# Tuning an antibody Fv against a bacterial STAS domain

An aspartate, ringed by antibody lysines in the starting model, marked this site. It sat in an acidic loop of the target, a bacterial STAS domain-containing protein. Every structure and binding outcome here came from computation, not measurement.

Target: MPVTSTVSANGKDITIKITGRFDFAVQNEFRDCYHGIDPDDGASFTIDMNKASYMDSSALGMLLMMREHLGGNSANITISNSSADISNILTVANFQSLFKIA

Starting Fv: VH: EVQLVQSGAEVKKPGASVKVSCKASGYSLTESSMHWVRQAPGQGLEWIGGIFRGNWKTKYRQKFQGRVTMTADTSTSTVYMELSSLRSEDTAVYYCARRLFTVKSSEAIYAFDVWGQGTLVTVSS VL: DVQVTQSPSSLSASVGDRVTITCRSSQSLEDYFGDNYLSWYLHKPGKAPQLLIYEASRRASGVPDRFSGSGSGTDFTLTISSLQPEDFATYYCMQNYKKPITFGQGTKVEIK

Predicted complex (target, then binder):
């Protein structure tokens, strides 16, 4: 499946794994990983890009919508395991100022 | 089966405090936020505030800020609401209600799906 | 704060009647994905409130088919297609888009 999520045993840590293309085609699957979470729940999100092969401007927008839903500046979102190409896209867009990049 | 069972009715004088308990069974308190809603005689439902699972952060309606404290005890699966400096206007039935935090699409994630039976608090001199 | 206002405040109806209750929000309850943060509850004296409808139109588990919700944005409707004796109660809408969470003032449905 192109977008999947797992929740830690204590319910506080949610990992969203992207496989293949991260673009508008997976908007609904990506949203479903977070849209039920209250910003005040204090949940920690990791977006694991280890198997992501492609990302475009629509995916950047999808990440911004996630951040807004989860409380903007108070959102706790880490993007991890990006390829060099994806990491460059994130850096050019200045996403390190909005997300933790690991 | 998910259940919320509240402590019994209380009679208090103005200026006192009351602490109402809400014991959860059938799920872990770490799975959802817990909210408190009251209904004064002849009035509608009023949200008081909530305690949120991740870090036990609290949010209160402005009018209760400074008089209400919500806490959770995971070892007894119990949430408490304490309301201080009681006034006659605080006479009401107090309900606890859970809001499920989940990524599962089949659950009622934006609503209060399970409620306690209610606790009558009467404030009279 | 987001205000939600119900209409009517009360109504009298007979068993078998179609009942419509409206809820209007002071600001949109719809997010970018089209999800509406509006729910409906049934409340009888001496009982806990009962969830009927969530996300504006989705029926909660165990709620009879005669209850339906519709609407989006700022205007929402609860419909009871054929009123039953157990449906005489007060009905509340609730928004959970922004804190503080707020309820409508209630609609009392009484037997005619």
């Amino acid at each position: 499946m192109p977008v999947t999520s797992t929740v830690s045993a204590n319910g506080k840590d949610i990992t969203i794994k992207i496989t293949g293309r991260f673009d508008f085609a997976v908007q609904n699957e990506f949203r479903d990983c977070y849209h039920g979470i209250d910003p005040d729940d204090g949940a920690s999100f990791t977006i694991d890009m280890n198997k992501a092969s492609y990302m475009d401007s629509s995916a950047l927008g999808m990440l911004l919508m996630m951040r807004e839903h989860l409380g903007g500046n108070s959102a706790n979102i880490t993007i991890s395991n990006s390829s060099a190409d994806i990491s460059n896209i994130l850096t050019v867009a200045n996403f390190q100022s909005l997300f933790k990049i690991a | 089966e998910v259940q919320l069972v509240q402590s019994g009715a209380e009679v208090k004088k103005p200026g006192a405090s009351v602490k109402v308990s809400c014991k959860a069974s059938g799920y872990s308190l770490t799975e959802s936020s817990m909210h408190w809603v009251r209904q004064a005689p002849g009035q509608g439902l009023e949200w008081i505030g909530g305690i949120f699972r991740g870090n036990w952060k609290t949010k209160y309606r402005q009018k209760f800020q400074g008089r209400v404290t919500m806490t959770a005890d995971t070892s007894t699966s119990t949430v408490y609401m304490e309301l201080s400096s009681l006034r006659s206007e605080d006479t009401a039935v107090y309900y606890c209600a859970r809001r499920l935090f989940t990524v599962k699409s089949s659950e009622a994630i934006y609503a209060f799906d399970v409620w306690g039976q209610g606790t009558l608090v009467t404030v009279s001199s | 704060d987001v205000q939600v206002t119900q209409s009517p405040s009360s109504l009298s109806a007979s068993v078998g009647d179609r009942v419509t209750i409206t809820c209007r929000s002071s600001q949109s309850l719809e997010d970018y994905f089209g999800d509406n943060y509006l729910s409906w509850y049934l409340h009888k004296p001496g009982k806990a409130p009962q969830l009927l409808i969530y996300e504006a139109s989705r029926r909660a588990s165990g709620v009879p088919d005669r209850f339906s919700g519709s609407g989006s944005g700022t205007d929402f409707t609860l419909t009871i297609s054929s009123l039953q004796p157990e449906d005489f109660a007060t009905y509340y809408c609730m928004q959970n888009y922004k804190k503080p969470i707020t309820f409508g003032q209630g609609t009392k449905v009484e037997i005619k």

H: and L: denote the antibody's heavy and light chains, each numbered sequentially; target residues have no prefix. Initially, CDR-H2 and CDR-L3 met the loop around D40, CDR-H3 lay against V7, I14 and I37, and CDR-L1 covered M65.

## H:F52->R + H:K57->R

Owing to these CDR-H2 replacements, the predicted complex weakened sharply. H:F52 had rested against D38, D40 and D41, and H:K57 had paired with D40. Arginine might seem suited to those acids, but no reliable pose emerged, perhaps because the aromatic packing was gone.

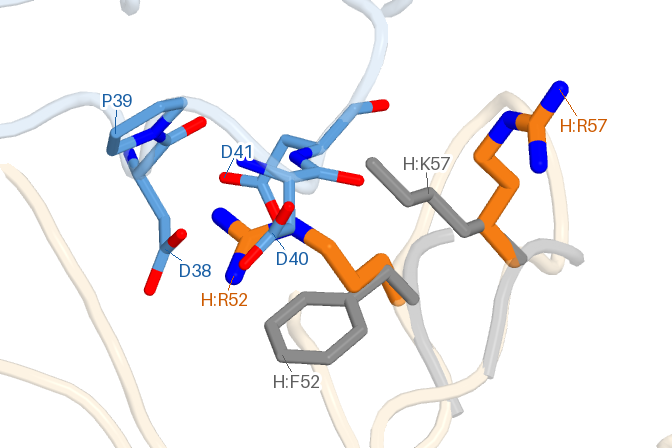
H:F52->R + H:K57->R, overlaid on the earlier pose, with old side chains gray, new ones orange, and target residues D38 to D41 blue. In every panel, a dashed line is a polar contact in that particular model; only those that persist from model to model count as bonds in the text.

## H:G54->R + L:Y32->R

With these two arginines, predicted affinity decreased. The H:G54 backbone had hydrogen-bonded to K12, and L:Y32 had leaned on M65. The variant could not be placed confidently, and neither replacement could be blamed alone.

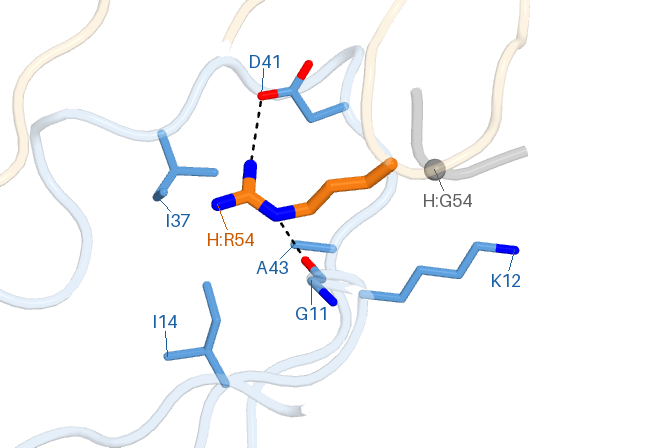
H:G54->R near G11, K12 and D41.

## H:T102->S + L:K99->Y

For this pair, the model expected binding to fall steeply. H:T102 in CDR-H3 had only grazed G36 and I37, whereas L:K99 in CDR-L3 had formed salt bridges with D38 and D40. Lost charge seemed the likelier cause, though there was no dependable pose to inspect.

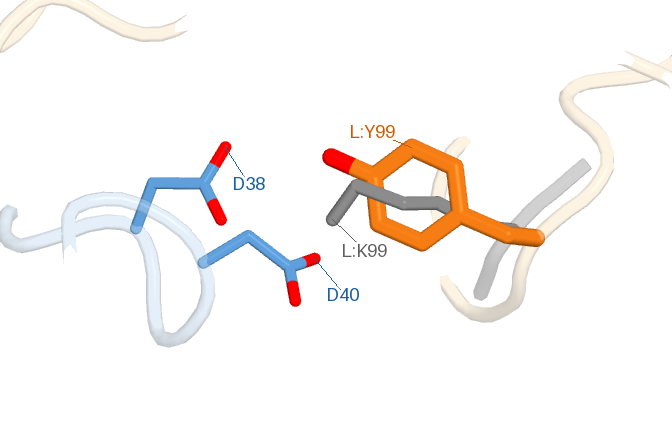
L:K99->Y beside D38 and D40.

## H:R53->P + H:G54->R

After these CDR-H2 replacements, the modelled complex stayed about as strong. Proline gave up H:R53's hydrogen bond to the G11 backbone, but H:R54 took it over and paired with D41. The arginine's job had apparently moved one position along. The starting design remained the incumbent.

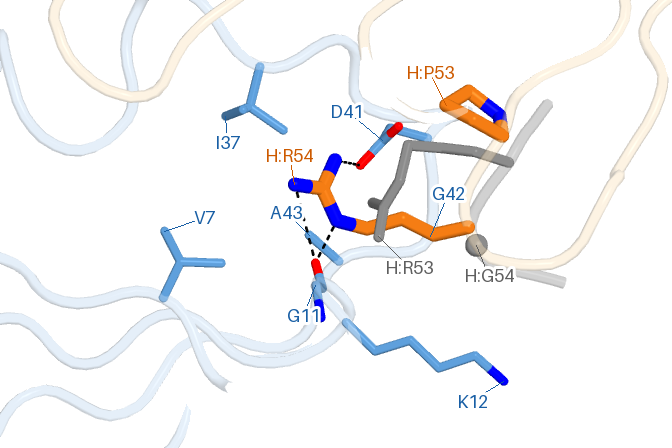
H:R53->P + H:G54->R among G11, K12, D41 and A43.

## H:S106->P

With proline at this CDR-H3 position, predicted affinity stayed put. The serine had no consistent contact, and proline merely brushed D32. Elsewhere, H:R53 traded packing against G11 for a salt bridge with D41. The variant was not kept.

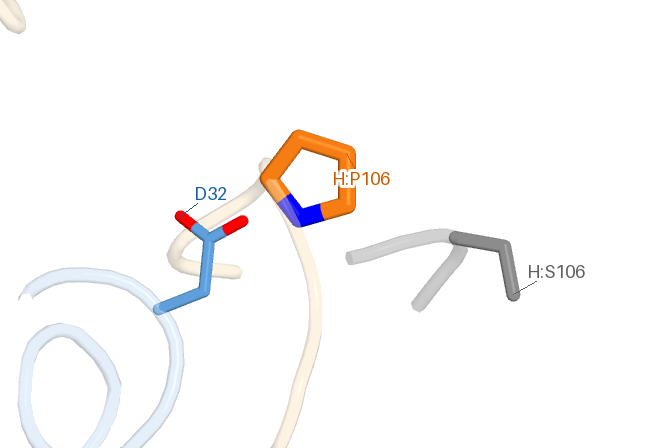
H:S106->P near D32, with the old binder overlaid on the new pose.

## H:N55->D + H:S106->P

For the same proline joined by a CDR-H2 aspartate, the model expected binding to rise. H:N55 had skimmed D40 and D41; H:D55 formed a salt bridge with K12. H:K104 gained a backbone hydrogen bond with D32, while H:K57 lost its bridge to D40. Since proline alone had been neutral, the aspartate probably drove the gain, possibly with the proline's help. This variant became the incumbent.

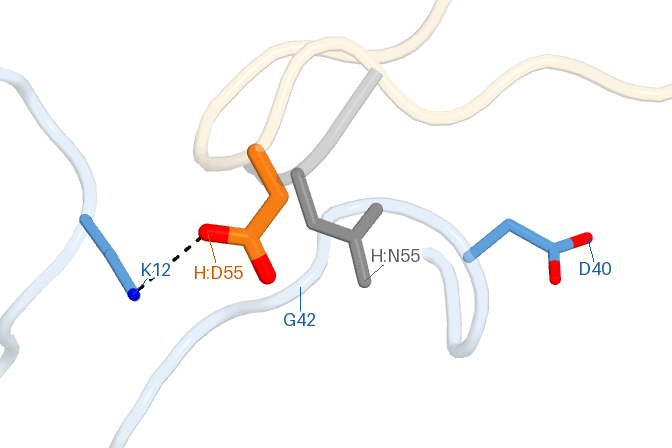
H:N55->D with K12, D40 and G42.

## H:G54->Q + H:F101->L

Owing to these replacements, the computed complex weakened greatly. H:G54 had made only glancing contact, but H:F101 in CDR-H3 had nestled against I14 and I37. Leucine may have covered that hydrophobic patch poorly, although no trustworthy pose was found and the glutamine could also have contributed.

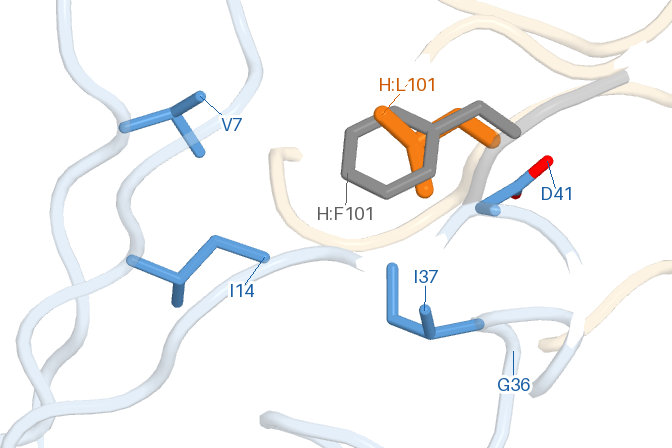
H:F101->L near V7, I14 and I37.

## H:D55->T + H:S105->W

With threonine in CDR-H2 and tryptophan in CDR-H3, expected affinity decreased. The tryptophan lay against D32 and H35, and H:K57 regained its bridge to D40. However, the K12 salt bridge disappeared, as did hydrogen bonds from H:K104 to D32 and H:Y110 to H69. The added packing apparently did not repay those losses.

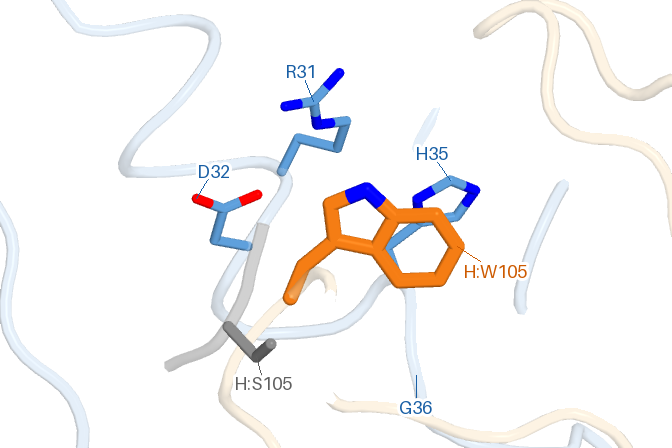
H:S105->W beside D32 and H35.

## H:Y110->D

For this single CDR-H3 replacement, the model expected binding to fall. The tyrosine had covered G36 and D38 while hydrogen-bonding to H69 and the backbones of H35 and I37. Aspartate, short and probably repelled by D38, kept no stable contact. The salt bridges from H:D55 to K12 and H:R99 to D41 went too.

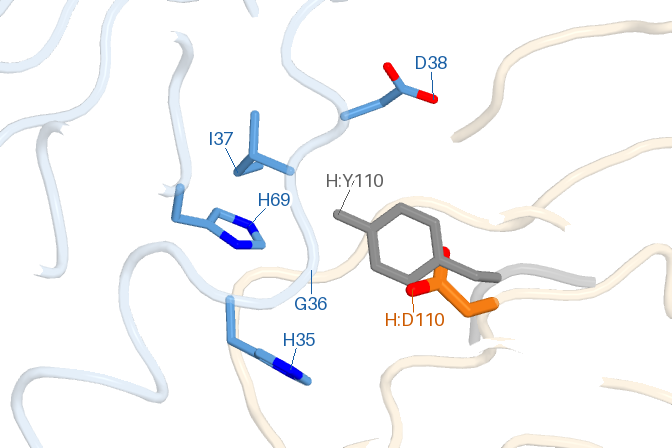
H:Y110->D with H35 to D38 and H69.

## H:S33->G + H:R99->K

These two replacements weakened the predicted complex. In CDR-H1, glycine lost the serine's faint contact with D41. In CDR-H3, lysine paired with D38 where arginine had paired with D41. H:K104's backbone bond to D32 and H:A108's packing against H35 also vanished, suggesting that the loop had shifted.

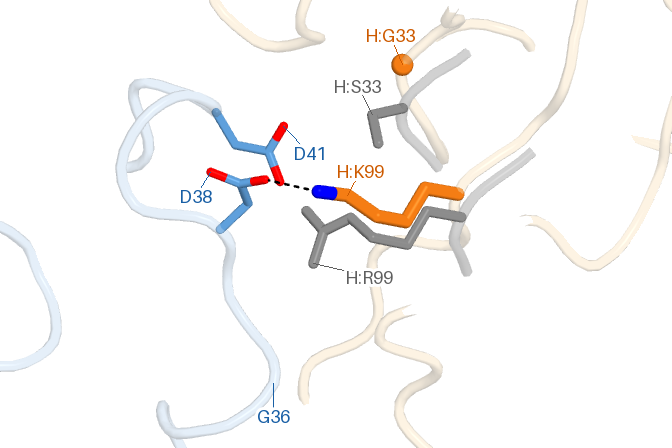
H:S33->G + H:R99->K near G36, D38 and D41.

## H:F52->R + H:R53->Y

With these CDR-H2 neighbours replaced, predicted affinity dropped sharply. Gone were the ring against D38 and D40 and the arginine bonded to G11, and no convincing pose remained. The earlier H:R52 variant had fared similarly, which cast suspicion on that replacement without isolating it.

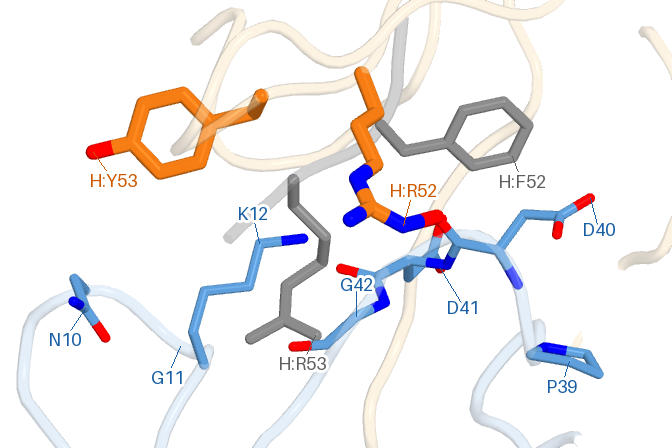
H:F52->R + H:R53->Y around G11, D40 and D41.

## H:D55->T + L:Y32->N

For this combination, binding was expected to decline. Asparagine in CDR-L1 exchanged the tyrosine's packing against M65 for a hydrogen bond to E68. Threonine again lost the K12 salt bridge, and H:K104 again lost its bond to D32. Both threonine variants thus pointed to a useful charge at H:D55, though each carried another replacement.

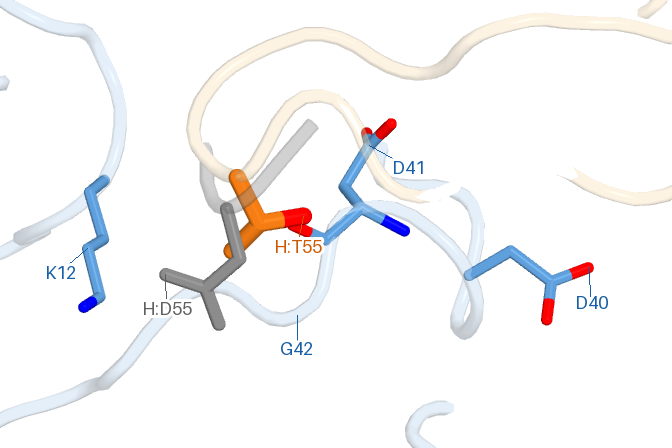
H:D55->T near K12 and D40 to G42.

## H:R53->K + L:D35->E

Owing to these charge-preserving replacements, the modelled complex weakened. Glutamate in CDR-L1 kept the hydrogen bond to H35 and added a salt bridge with R31. Lysine still touched D41 but lost the G11 backbone bond, and H:Y110 lost its bond to I37. Those backbone contacts may have outweighed the light chain's gains.

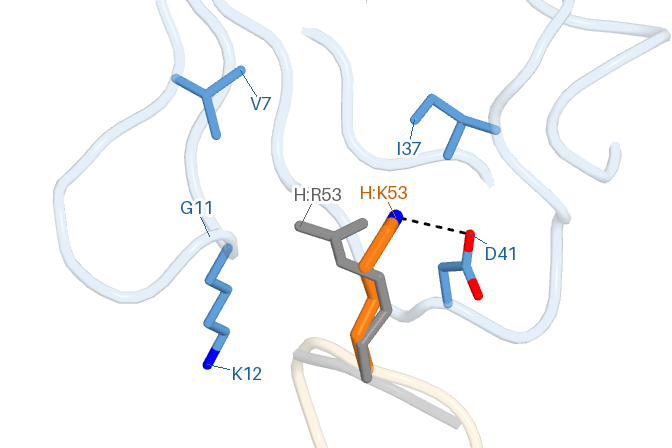
H:R53->K with G11, K12 and D41.

## H:K104->G

With this CDR-H3 side chain removed, predicted affinity increased. The lysine's packing against S5 was lost, but the backbone bond with D32 survived. H:V103 now reached I37, and L:D31 hydrogen-bonded to H35. Glycine's flexibility plausibly let the loop settle better. This variant became the incumbent.

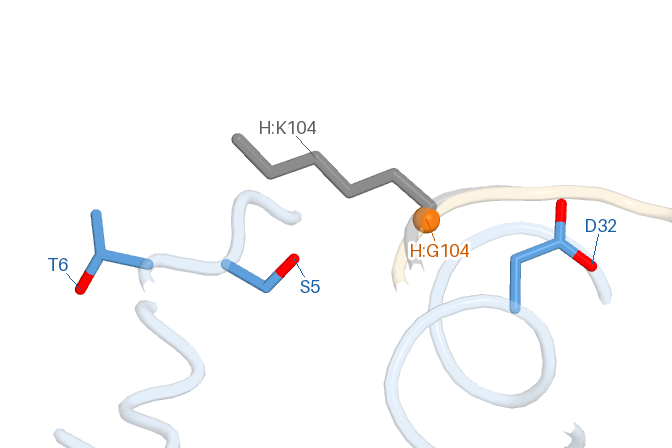
H:K104->G near S5, T6 and D32.

## L:K99->Y

For this CDR-L3 replacement alone, the model expected binding to fall steeply. Neutral tyrosine could not reproduce the salt bridges to D38 and D40, and the antibody had no reliable placement. This replacement was therefore enough to explain its earlier result alongside H:T102->S.

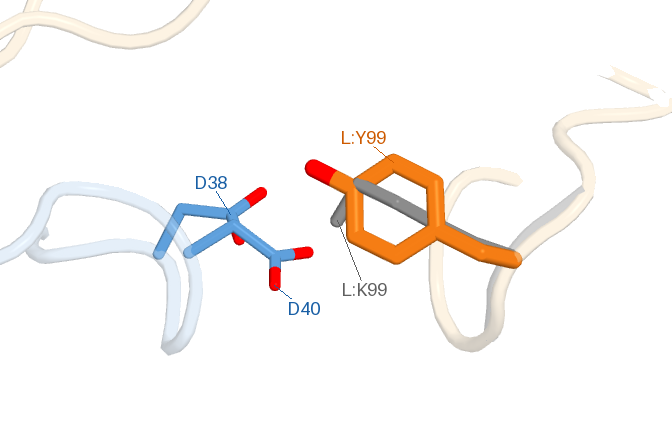
L:K99->Y beside D38 and D40, overlaid on the earlier pose.

## H:G54->V + H:S105->V

Owing to these two valines, the predicted complex strengthened. Where glycine had barely made contact, H:V54 fitted against K12, D41 and G42 and formed a backbone hydrogen bond with D41. H:Y110 gained a bond to the D38 backbone, while H:R53 lost its packing against G11. H:V105, like serine, only grazed D32, so the contacts pointed to H:V54, though neither valine was tested alone. Both were kept.

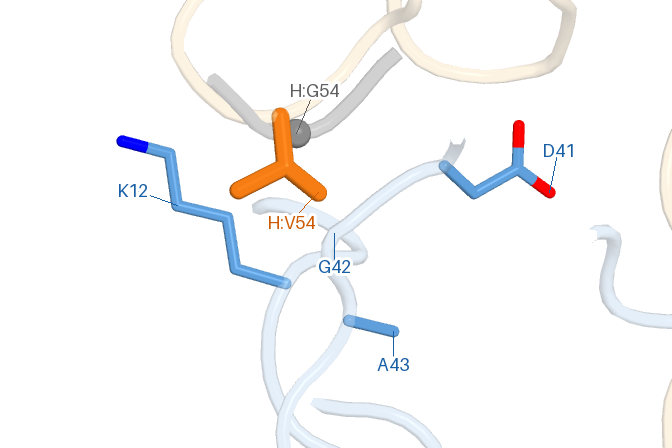
H:G54->V among K12, D41, G42 and A43.

## The final design and what the target favored

The best design carried H:G54->V + H:N55->D + H:K104->G + H:S105->V + H:S106->P. Its predicted binding was far better than the start's, with moderate confidence in the interface.

Final Fv: VH: EVQLVQSGAEVKKPGASVKVSCKASGYSLTESSMHWVRQAPGQGLEWIGGIFRVDWKTKYRQKFQGRVTMTADTSTSTVYMELSSLRSEDTAVYYCARRLFTVGVPEAIYAFDVWGQGTLVTVSS VL: DVQVTQSPSSLSASVGDRVTITCRSSQSLEDYFGDNYLSWYLHKPGKAPQLLIYEASRRASGVPDRFSGSGSGTDFTLTISSLQPEDFATYYCMQNYKKPITFGQGTKVEIK

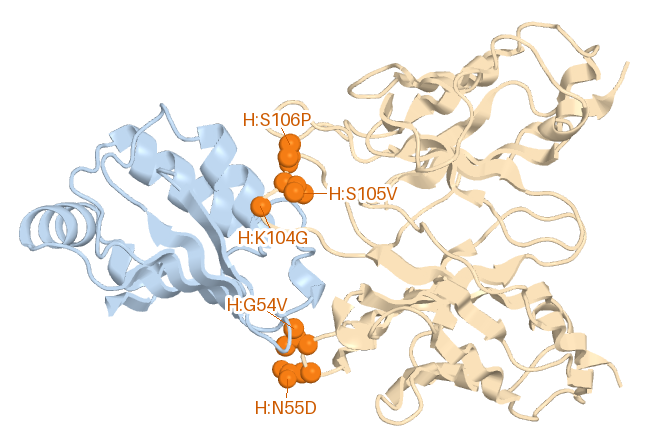
The final complex, with the target pale blue, the binder pale orange and the replaced side chains as orange spheres.

The predictions favored positive charge facing D38, D40 and D41, supplied by L:K99, H:R99 and H:K59, and negative charge at H:D55 facing K12. They favored keeping H:Y110 along the backbone from H35 to D38 and, less certainly, H:R53 at G11. Aromatics also seemed preferred at H:F52 on the acidic loop, H:F101 on I37 and L:Y32 on M65, although that evidence came from paired replacements.

Predicted gains came with modest side chains, notably flexible H:G104 and, probably, compact H:V54. The clearest things to avoid were tyrosine in place of L:K99 and aspartate in place of H:Y110. Extra arginines never improved predicted binding despite the acidic site, and no variant that exchanged arginine and lysine matched its incumbent.